The target is a bacterial DinB-like domain-containing protein, or possibly one domain of it. Its binding site is formed by helices, neighbouring strands and a loop, and mixes hydrophobic patches with charged side chains.

Target sequence: MEDAETKLLRLAEAVPAEKYTWRPGEGVRSVSEVFLHVAAGNYGILRRVGAQPPEGLDLRGLEKSTTEKAKVVEALKASFAHVRQATSKLTDADLDKTAPWFGDRQASYREILFFLAAHQHEHLGQSIAYARINGVIPPWTEERQQQQQSLKQPEKPKQ

The starting design is a 63-residue helical minibinder: MSFGIYLMMMPYRSQYGDRLLEDPELREQAKQHMKNYFPDKEVDELFEMAKTPDFKEFMKEYF

Predicted complex (target, then binder):
């Protein structure tokens, strides 16, 4: 069973490089911007639970820093490695700690991590829609279709 | 304000992008739709925050 990291990375690899600048409309994120926005979210949201991004990372500039597929895929991979490292350091007791959210509102680490997971899945859904509009079948869907076709093939006659 | 109201903002931001930040008519439509799921007062407060530069920057970063 695949998680959001696996699906987003496989989808980013499946989308052809020439589609990385495509967007559904003006003012809506392009393919590259969606994947890099996921990466920025992985770093930015986790700051609130005490996990600092790598030194020198331009977090505010990341989303629009490149349209080159190889660089986008590498940035996305690095951001999910950060997620695994940051979350591995958190204990169950840490989940009840609080941090500033917006304005005067505090949020628990549990709420912040839930927001992170929701953020990843929201943009996975967006990316799937982008891929399908551009004629890209998600890899896990293609695998399921191939399995279904294998199960439906007639038996070869015995000679 | 329940934390879930922030989660509900995500689909609007991903679908409408910059228009959610800049188009008052679209924000009003989104506001009225969100009132199907959250108390009117909480939705009104959220969308008053959405007029502020600080919250617009928050949305650009987290949504």
């Amino acid at each position: 069973m695949e998680d959001a990291e696996t699906k987003l990375l496989r989808l980013a690899e499946a989308v052809p490089a020439e589609k990385y600048t495509w967007r559904p409309g003006e003012g809506v994120r392009s393919v590259s911007e969606v994947f890099l926005h996921v990466a920025a979210g992985n770093y930015g949201i986790l700051r609130r639970v005490g996990a600092q991004p790598p030194e020198g990372l331009d977090l505010r500039g990341l989303e629009k820093s490149t349209t080159e597929k190889a660089k986008v895929v590498e940035a996305l991979k690095a951001s999910f490695a950060h997620v695994r490292q940051a979350t591995s350091k958190l204990t169950d007791a840490d989940l009840d700690k609080t941090a500033p959210w917006f304005g005067d509102r505090q949020a628990s680490y549990r709420e912040i991590l839930f927001f992170l997971a929701a953020h990843q899945h929201e943009h996975l859904g967006q990316s799937i829609a982008y891929a399908r509009i551009n004629g890209v079948i998600p890899p896990w869907t293609e695998e399921r279709q191939q399995q279904q076709q294998s199960l439906k093939q007639p038996e070869k006659p015995k000679q | 304000m329940s934390f879930g109201i922030y989660l509900m903002m995500m689909p609007y931001r991903s679908q409408y992008g910059d228009r959610l930040l800049e188009d008052p008519e679209l924000r009003e439509q989104a506001k009225q739709h969100m009132k199907n799921y959250f108390p009117d007062k909480e939705v009104d407060e959220l969308f008053e925050m959405a007029k502020t530069p600080d919250f617009k920057e928050f949305m650009k970063e987290y949504f």

All structures and outcomes here are computed, from predicted models of the interface, rather than measured. Each step makes replacements in the binder and is compared with the current lead, the best design up to that point.

## Step 1

Q: Is the binder predicted to bind the target better with F55→V?

A: No, far worse. Binder F55, in helix 5, rests against target F102, and with valine the complex cannot be modelled reliably. A short, branched side chain probably substitutes poorly for that ring-to-ring contact.

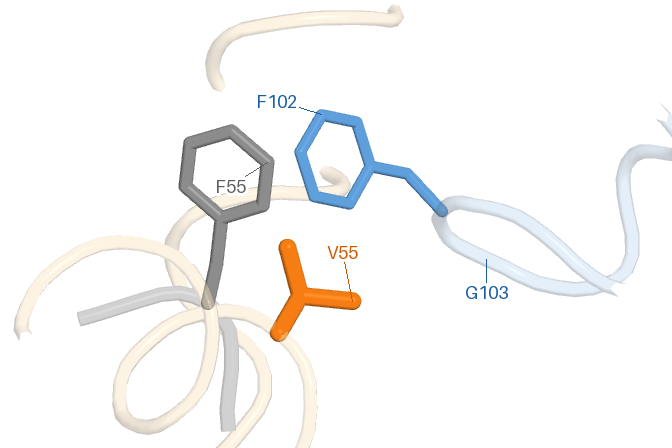
F55→V near target F102 and G103, with the old side chain gray, the new one orange and target residues blue. Dashes in these pictures mark polar contacts in a single prediction; the discussion ignores those that don't recur across predictions.

## Step 2

Q: Is Y6→D expected to make this a weaker binder?

A: Yes, much weaker. Binder Y6, in helix 1, lies against target W101 and R105, while the aspartate variant finds no dependable placement. A small, charged group is probably a poor partner for the broad tryptophan ring.

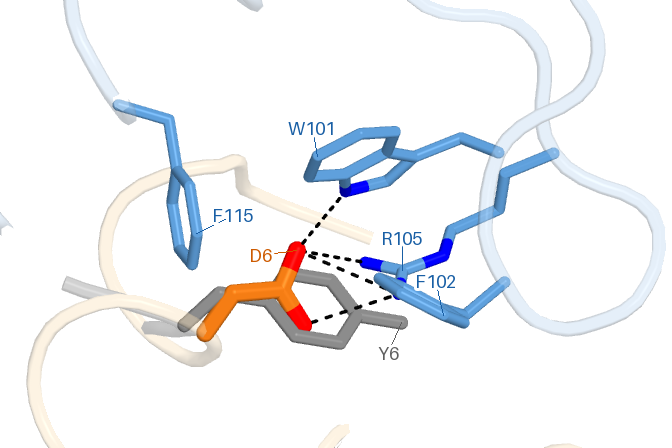
Y6→D with target W101, F102, R105 and F115.

## Step 3

Q: Is L7→V likely to be harmful to predicted binding?

A: No, likely beneficial, and the variant becomes the current lead. In helix 1, leucine meets target F114 and F115, whereas valine keeps steady contact only with F114. The contacts alone do not explain the gain, though a compact hydrophobic side chain may let the helix sit more comfortably.

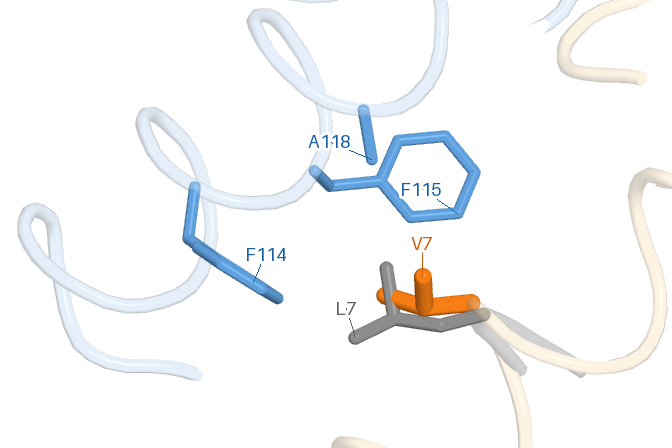
L7→V with target F114, F115 and A118.

## Step 4

Q: In predicted binding, is S14→T + D40→S + K60→R an improvement or a regression?

A: An improvement, and all three replacements are carried forward. In helix 1, threonine retains serine's hydrogen bond to target E122 and leans against target Q126, where serine made a backbone hydrogen bond. Binder position 40 has no lasting target contact either way, and position 60 only grazes the target. Threonine's extra methyl group may help, but no replacement can be credited individually.

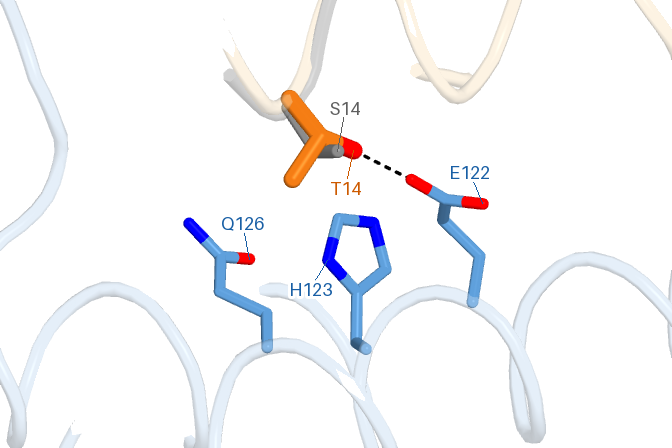
S14→T with target E122, H123 and Q126.

## Step 5

Q: Is the Y6→W + R13→P + F55→L variant predicted to bind more tightly than the current lead?

A: No; binding is expected to be far weaker, and no trustworthy arrangement emerges. The variant alters the binder rings that meet target W101 and F102. Removing binder R13 could ease repulsion from target R29, but proline may distort helix 1. These effects cannot be separated.

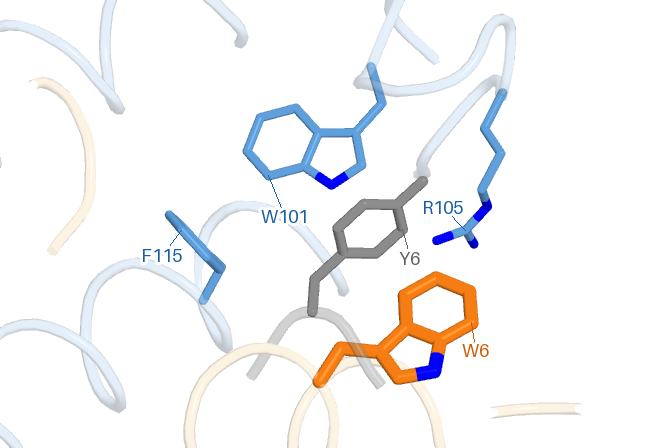
Y6→W with target W101, R105 and F115.

## Step 6

Q: Does modelled binding get better with D18→Q?

A: No, much worse. Binder D18, in helix 2, nestles against target G27, their backbones joined by a hydrogen bond. With glutamine, the binder's placement is uncertain. Any residue has a backbone, so aspartate's short side chain may matter by supporting the local shape.

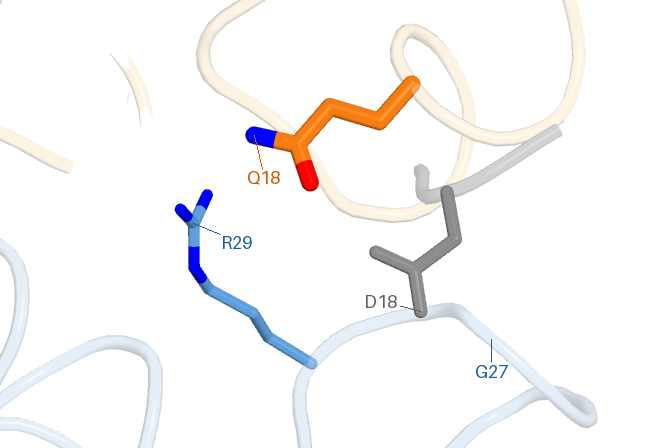
D18→Q laid onto the earlier design's pose, with target G27 and R29.

## Step 7

Q: Does Y6→I make this a weaker binder in the prediction?

A: Yes, weaker. Isoleucine only skims target W101 and R105, which tyrosine lies against. Binder F3 also loses target R105, and binder V7 loses target F114. Hydrophobicity alone seems insufficient here without tyrosine's reach and flat face.

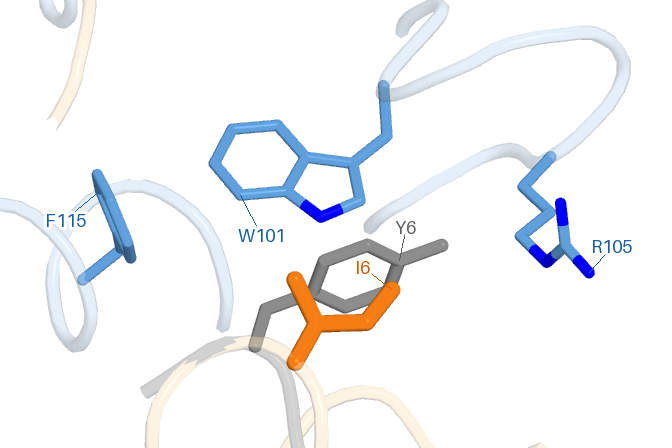
Y6→I with target W101, R105 and F115.

## Step 8

Q: Is F3→V + D54→V + E61→W expected to harm binding?

A: Yes, severely, and the model yields no reliable complex. In the current lead, binder F3 in helix 1 fits among target W101, R105, A107, E111 and F115. In helix 5, binder D54 touches target F102, and binder E61 offers a negative charge to nearby target arginines. Losing any of these could contribute.

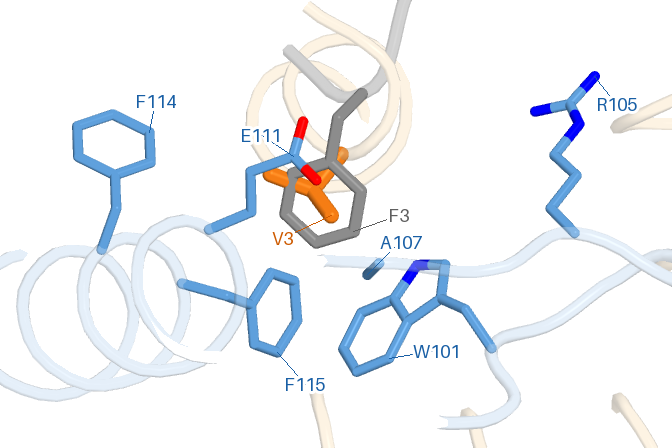
F3→V with target W101, R105, A107, E111, F114 and F115.

## Step 9

Q: Is F55→G a predicted improvement or regression in binding?

A: A regression. Glycine hardly reaches target F102, and binder D54 loses that contact too, although binder Y6 picks it up. This rearrangement may cushion the loss of the ring. Glycine costs less than valine did, so size alone cannot explain this position.

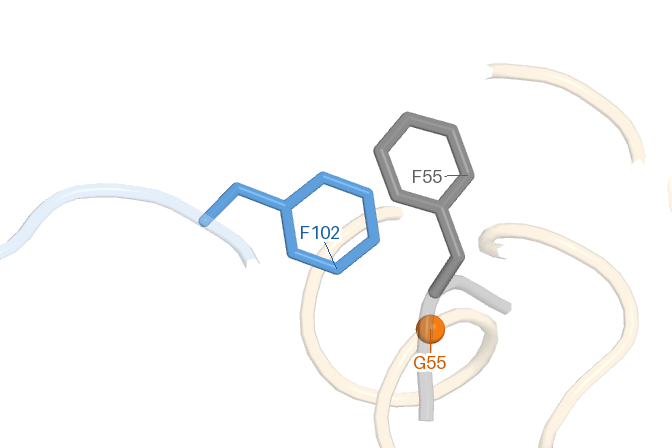
F55→G with target F102.

## Step 10

Q: Is the S2→N + F3→V + F55→H variant expected to bind more tightly?

A: No; predicted binding is much weaker. Binder position 2, in the opening loop, only brushes target R105 either way. Valine keeps target W101, E111 and F115 but gives up R105 and A107. Histidine still meets target F102, though with a more polar ring. Reduced hydrophobic coverage is a plausible cause, but no single replacement is isolated.

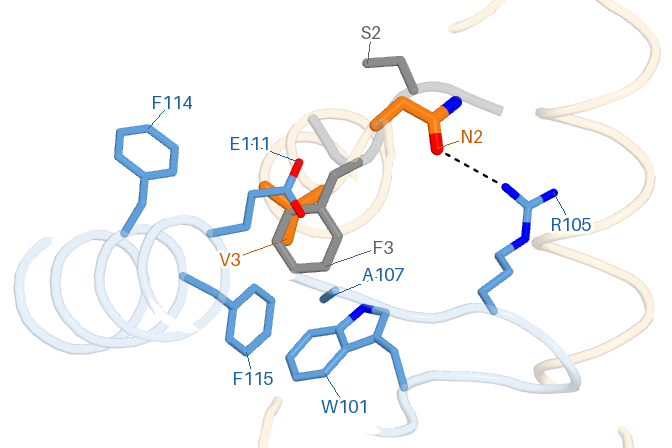
F3→V and S2→N with target W101, R105, A107, E111 and F115.

## Step 11

Q: Is the binder predicted to bind better with P11→R?

A: Yes, better, and this becomes the current lead. Proline simply touches target E122, while arginine keeps that contact and adds a salt bridge. Binder V7 gains target A118, and binder T14 gains target H123. Target R105 leaves binder M1, F3 and Y6 and pairs with binder E45. Charge complementarity probably helps, as may removing a proline from helix 1.

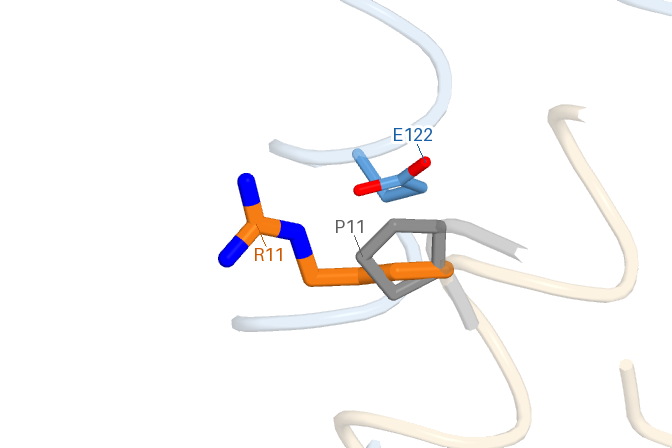
P11→R with target E122.

## Step 12

Q: Is F55→Y expected to weaken binding?

A: Yes, greatly. Unlike phenylalanine, tyrosine holds no stable contact with the target, and binder D54 also loses target F102. The only chemical addition is a hydroxyl, which suggests that this spot tolerates little extra length or polarity.

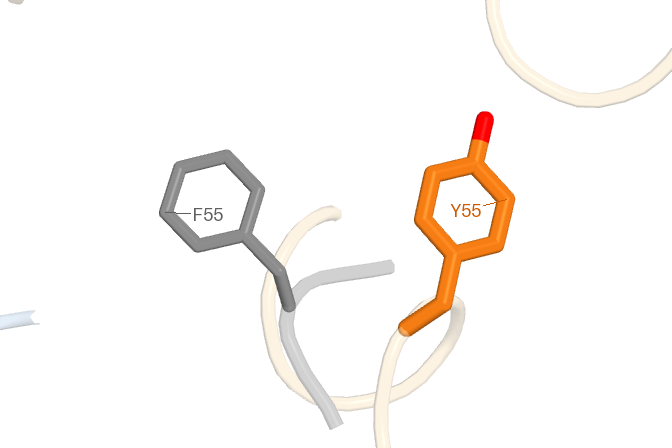
F55→Y, with the old binder laid onto the new pose and no target residue close enough to be drawn.

## Step 13

Q: Is D54→E likely to be harmful to modelled binding?

A: No, likely neutral, so the current lead stays. Both acidic side chains sit against target F102. The charge is preserved, and there appears to be room for the extra methylene.

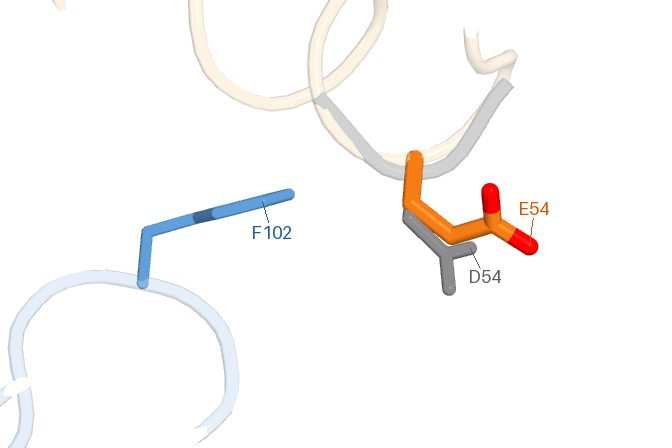
D54→E with target F102.

## Step 14

Q: For predicted binding, is F63→L an improvement or a regression?

A: A large regression. The binder's terminal F63 rests on target F115, and its backbone hydrogen-bonds to target H37. Leucine keeps both and adds backbone bonds to target R29 and H123. However, binder E45 and M49 lose target R105, and binder D54 loses target F102. The aromatic ring may help seat the binder as a whole.

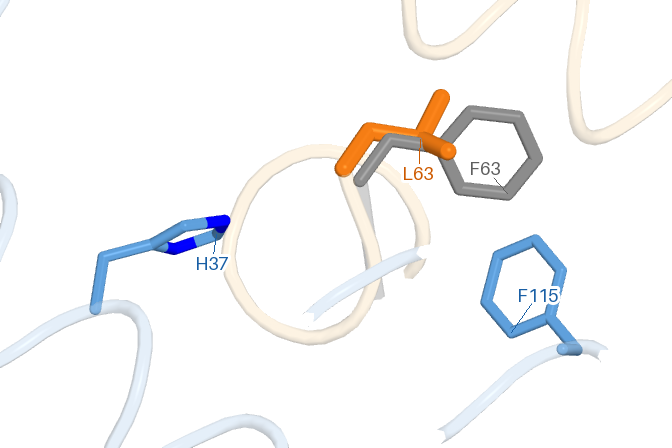
F63→L with target H37 and F115.

## Step 15

Q: Does the G17→H variant bind more tightly in the model?

A: No; predicted binding is far weaker, with no settled placement. Binder G17, in the loop between helices 1 and 2, lightly touches target G27. Histidine may crowd this close approach or disfavor a turn that glycine makes easily.

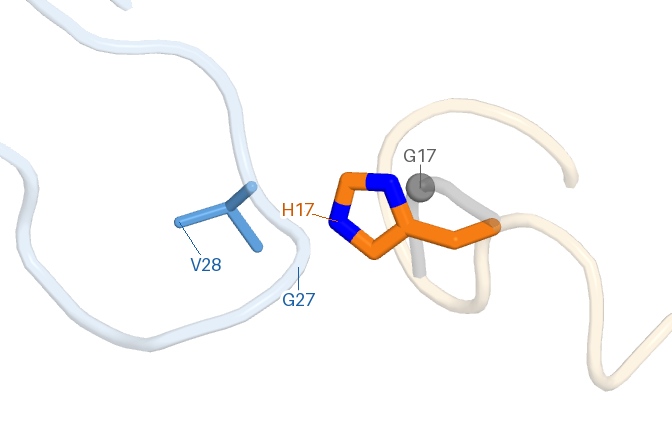
G17→H with target G27 and V28.

## Step 16

Q: Is binding expected to be better with Y62→W?

A: No, far worse. Binder Y62, in helix 5, tucks against target G44, I45 and R48 and hydrogen-bonds to R47 and R48. Tryptophan loses those bonds and G44. It reaches target F102, which binder D54 and F55 then lose. The bulkier ring, lacking a hydroxyl, probably displaces its neighbours.

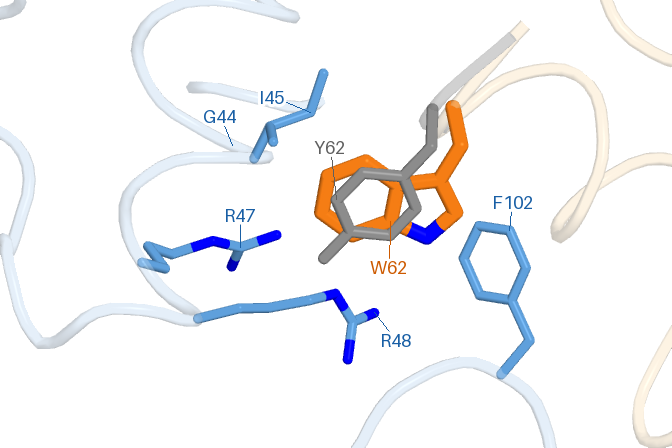
Y62→W with target G44, I45, R47, R48 and F102.

## Step 17

Q: Is K31→R + R60→K + F63→M predicted to make this a weaker binder?

A: Yes, weaker. Binder position 31, in helix 3, stays clear of the target, and position 60 remains marginal. Methionine keeps target F115 and H37 and adds a backbone bond to target R29, but binder M49 loses target R105. Losing the terminal ring would fit step 14, though its share here is unknown.

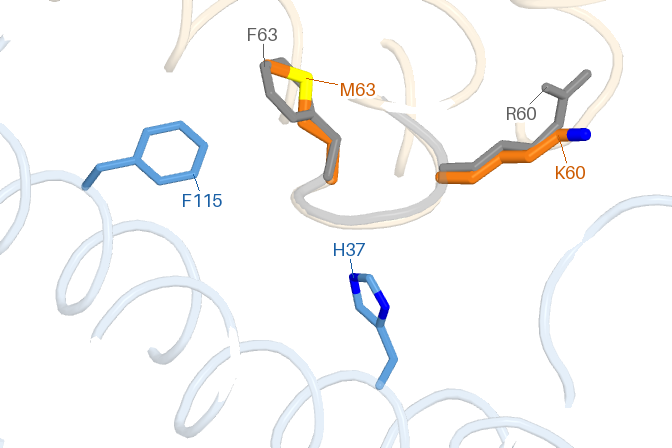
F63→M and R60→K with target H37 and F115.

## Step 18

Q: Is Y6→L + T14→S + Y16→F likely to harm predicted binding?

A: Yes, likely very harmful. Leucine trades tyrosine's contacts with target W101 and F115 for F102. Serine keeps the hydrogen bond to target E122 but loses H123 and meets Q126 through a backbone bond. Binder position 16 only brushes the target loop either way. Binder V7 and M10 both lose target A118, suggesting that the combination unseats helix 1.

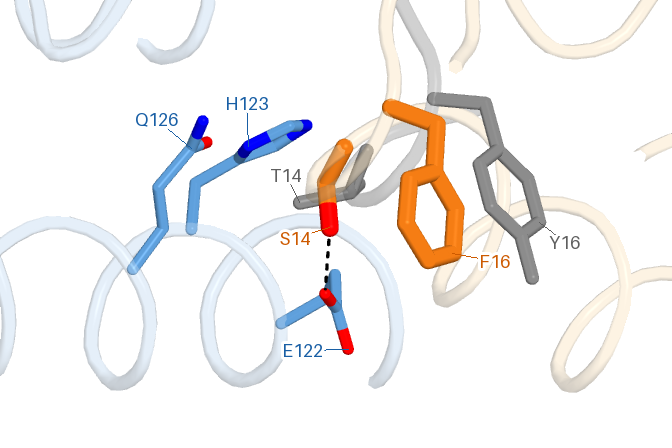
T14→S and Y16→F with target E122, H123 and Q126.

## Step 19

Q: Is E45→W a computed improvement or regression in binding?

A: A large regression. Binder E45, in helix 4, forms a salt bridge with target R105, while tryptophan merely lies against it. Binder E42 takes over the bridge, but binder M49 loses target R105 and binder Y62 no longer presses against target R48. Bulk at this position may disturb the surrounding fit.

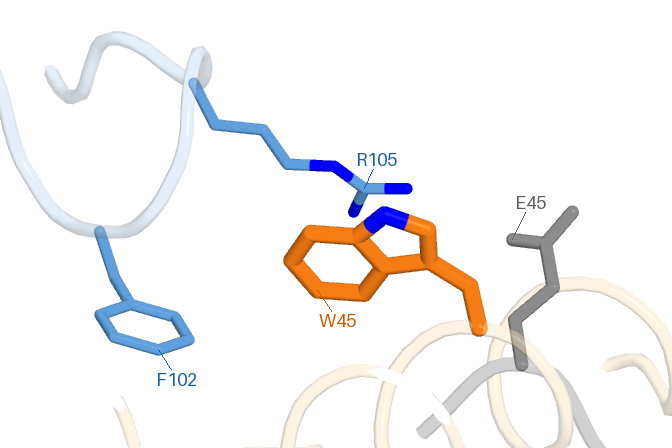
E45→W with target F102 and R105.

## The resulting design

The best design overall comes from step 11 and carries L7→V + P11→R + S14→T + D40→S + K60→R. It is predicted to bind far better than the starting design, with a confidently modelled interface.

Final sequence: MSFGIYVMMMRYRTQYGDRLLEDPELREQAKQHMKNYFPSKEVDELFEMAKTPDFKEFMREYF

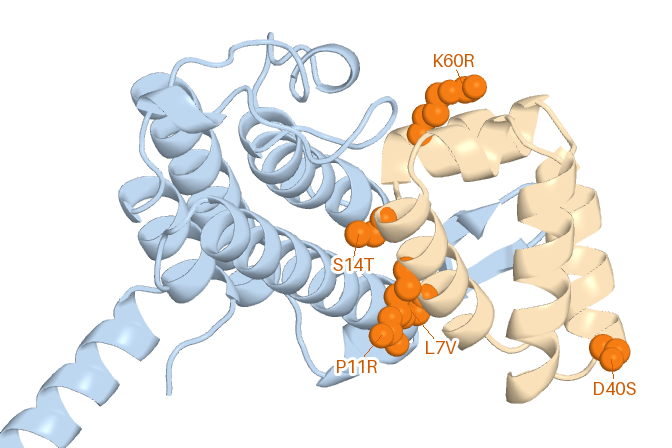
The whole final complex, with the target pale blue, the binder pale orange and side chains that differ from the start as orange spheres.

## What this target wants

The predictions favor aromatic side chains around target W101, F102 and F115. Binder Y6, F55 and F63 each outperform every alternative tried. F3 and F58 share this patch, though F3 is replaced only in combinations and F58 is untested. Binder Y62 supplies both a ring and hydrogen bonds near target R47 and R48.

Along helix 1, the models prefer compact valine at binder position 7 and arginine at 11, opposite target E122. Threonine at 14 looks suitable, though it is never tested alone. They also favor keeping glutamate at binder position 45, facing target R105, and binder G17 and D18 beside target G27. Position 54 accepts either acidic residue.

The predictions argue against shrinking the interface aromatics, enlarging binder F55 or Y62, and adding bulk at positions 17, 18 or 45. Even a conservative replacement that keeps its own contacts can cost others elsewhere.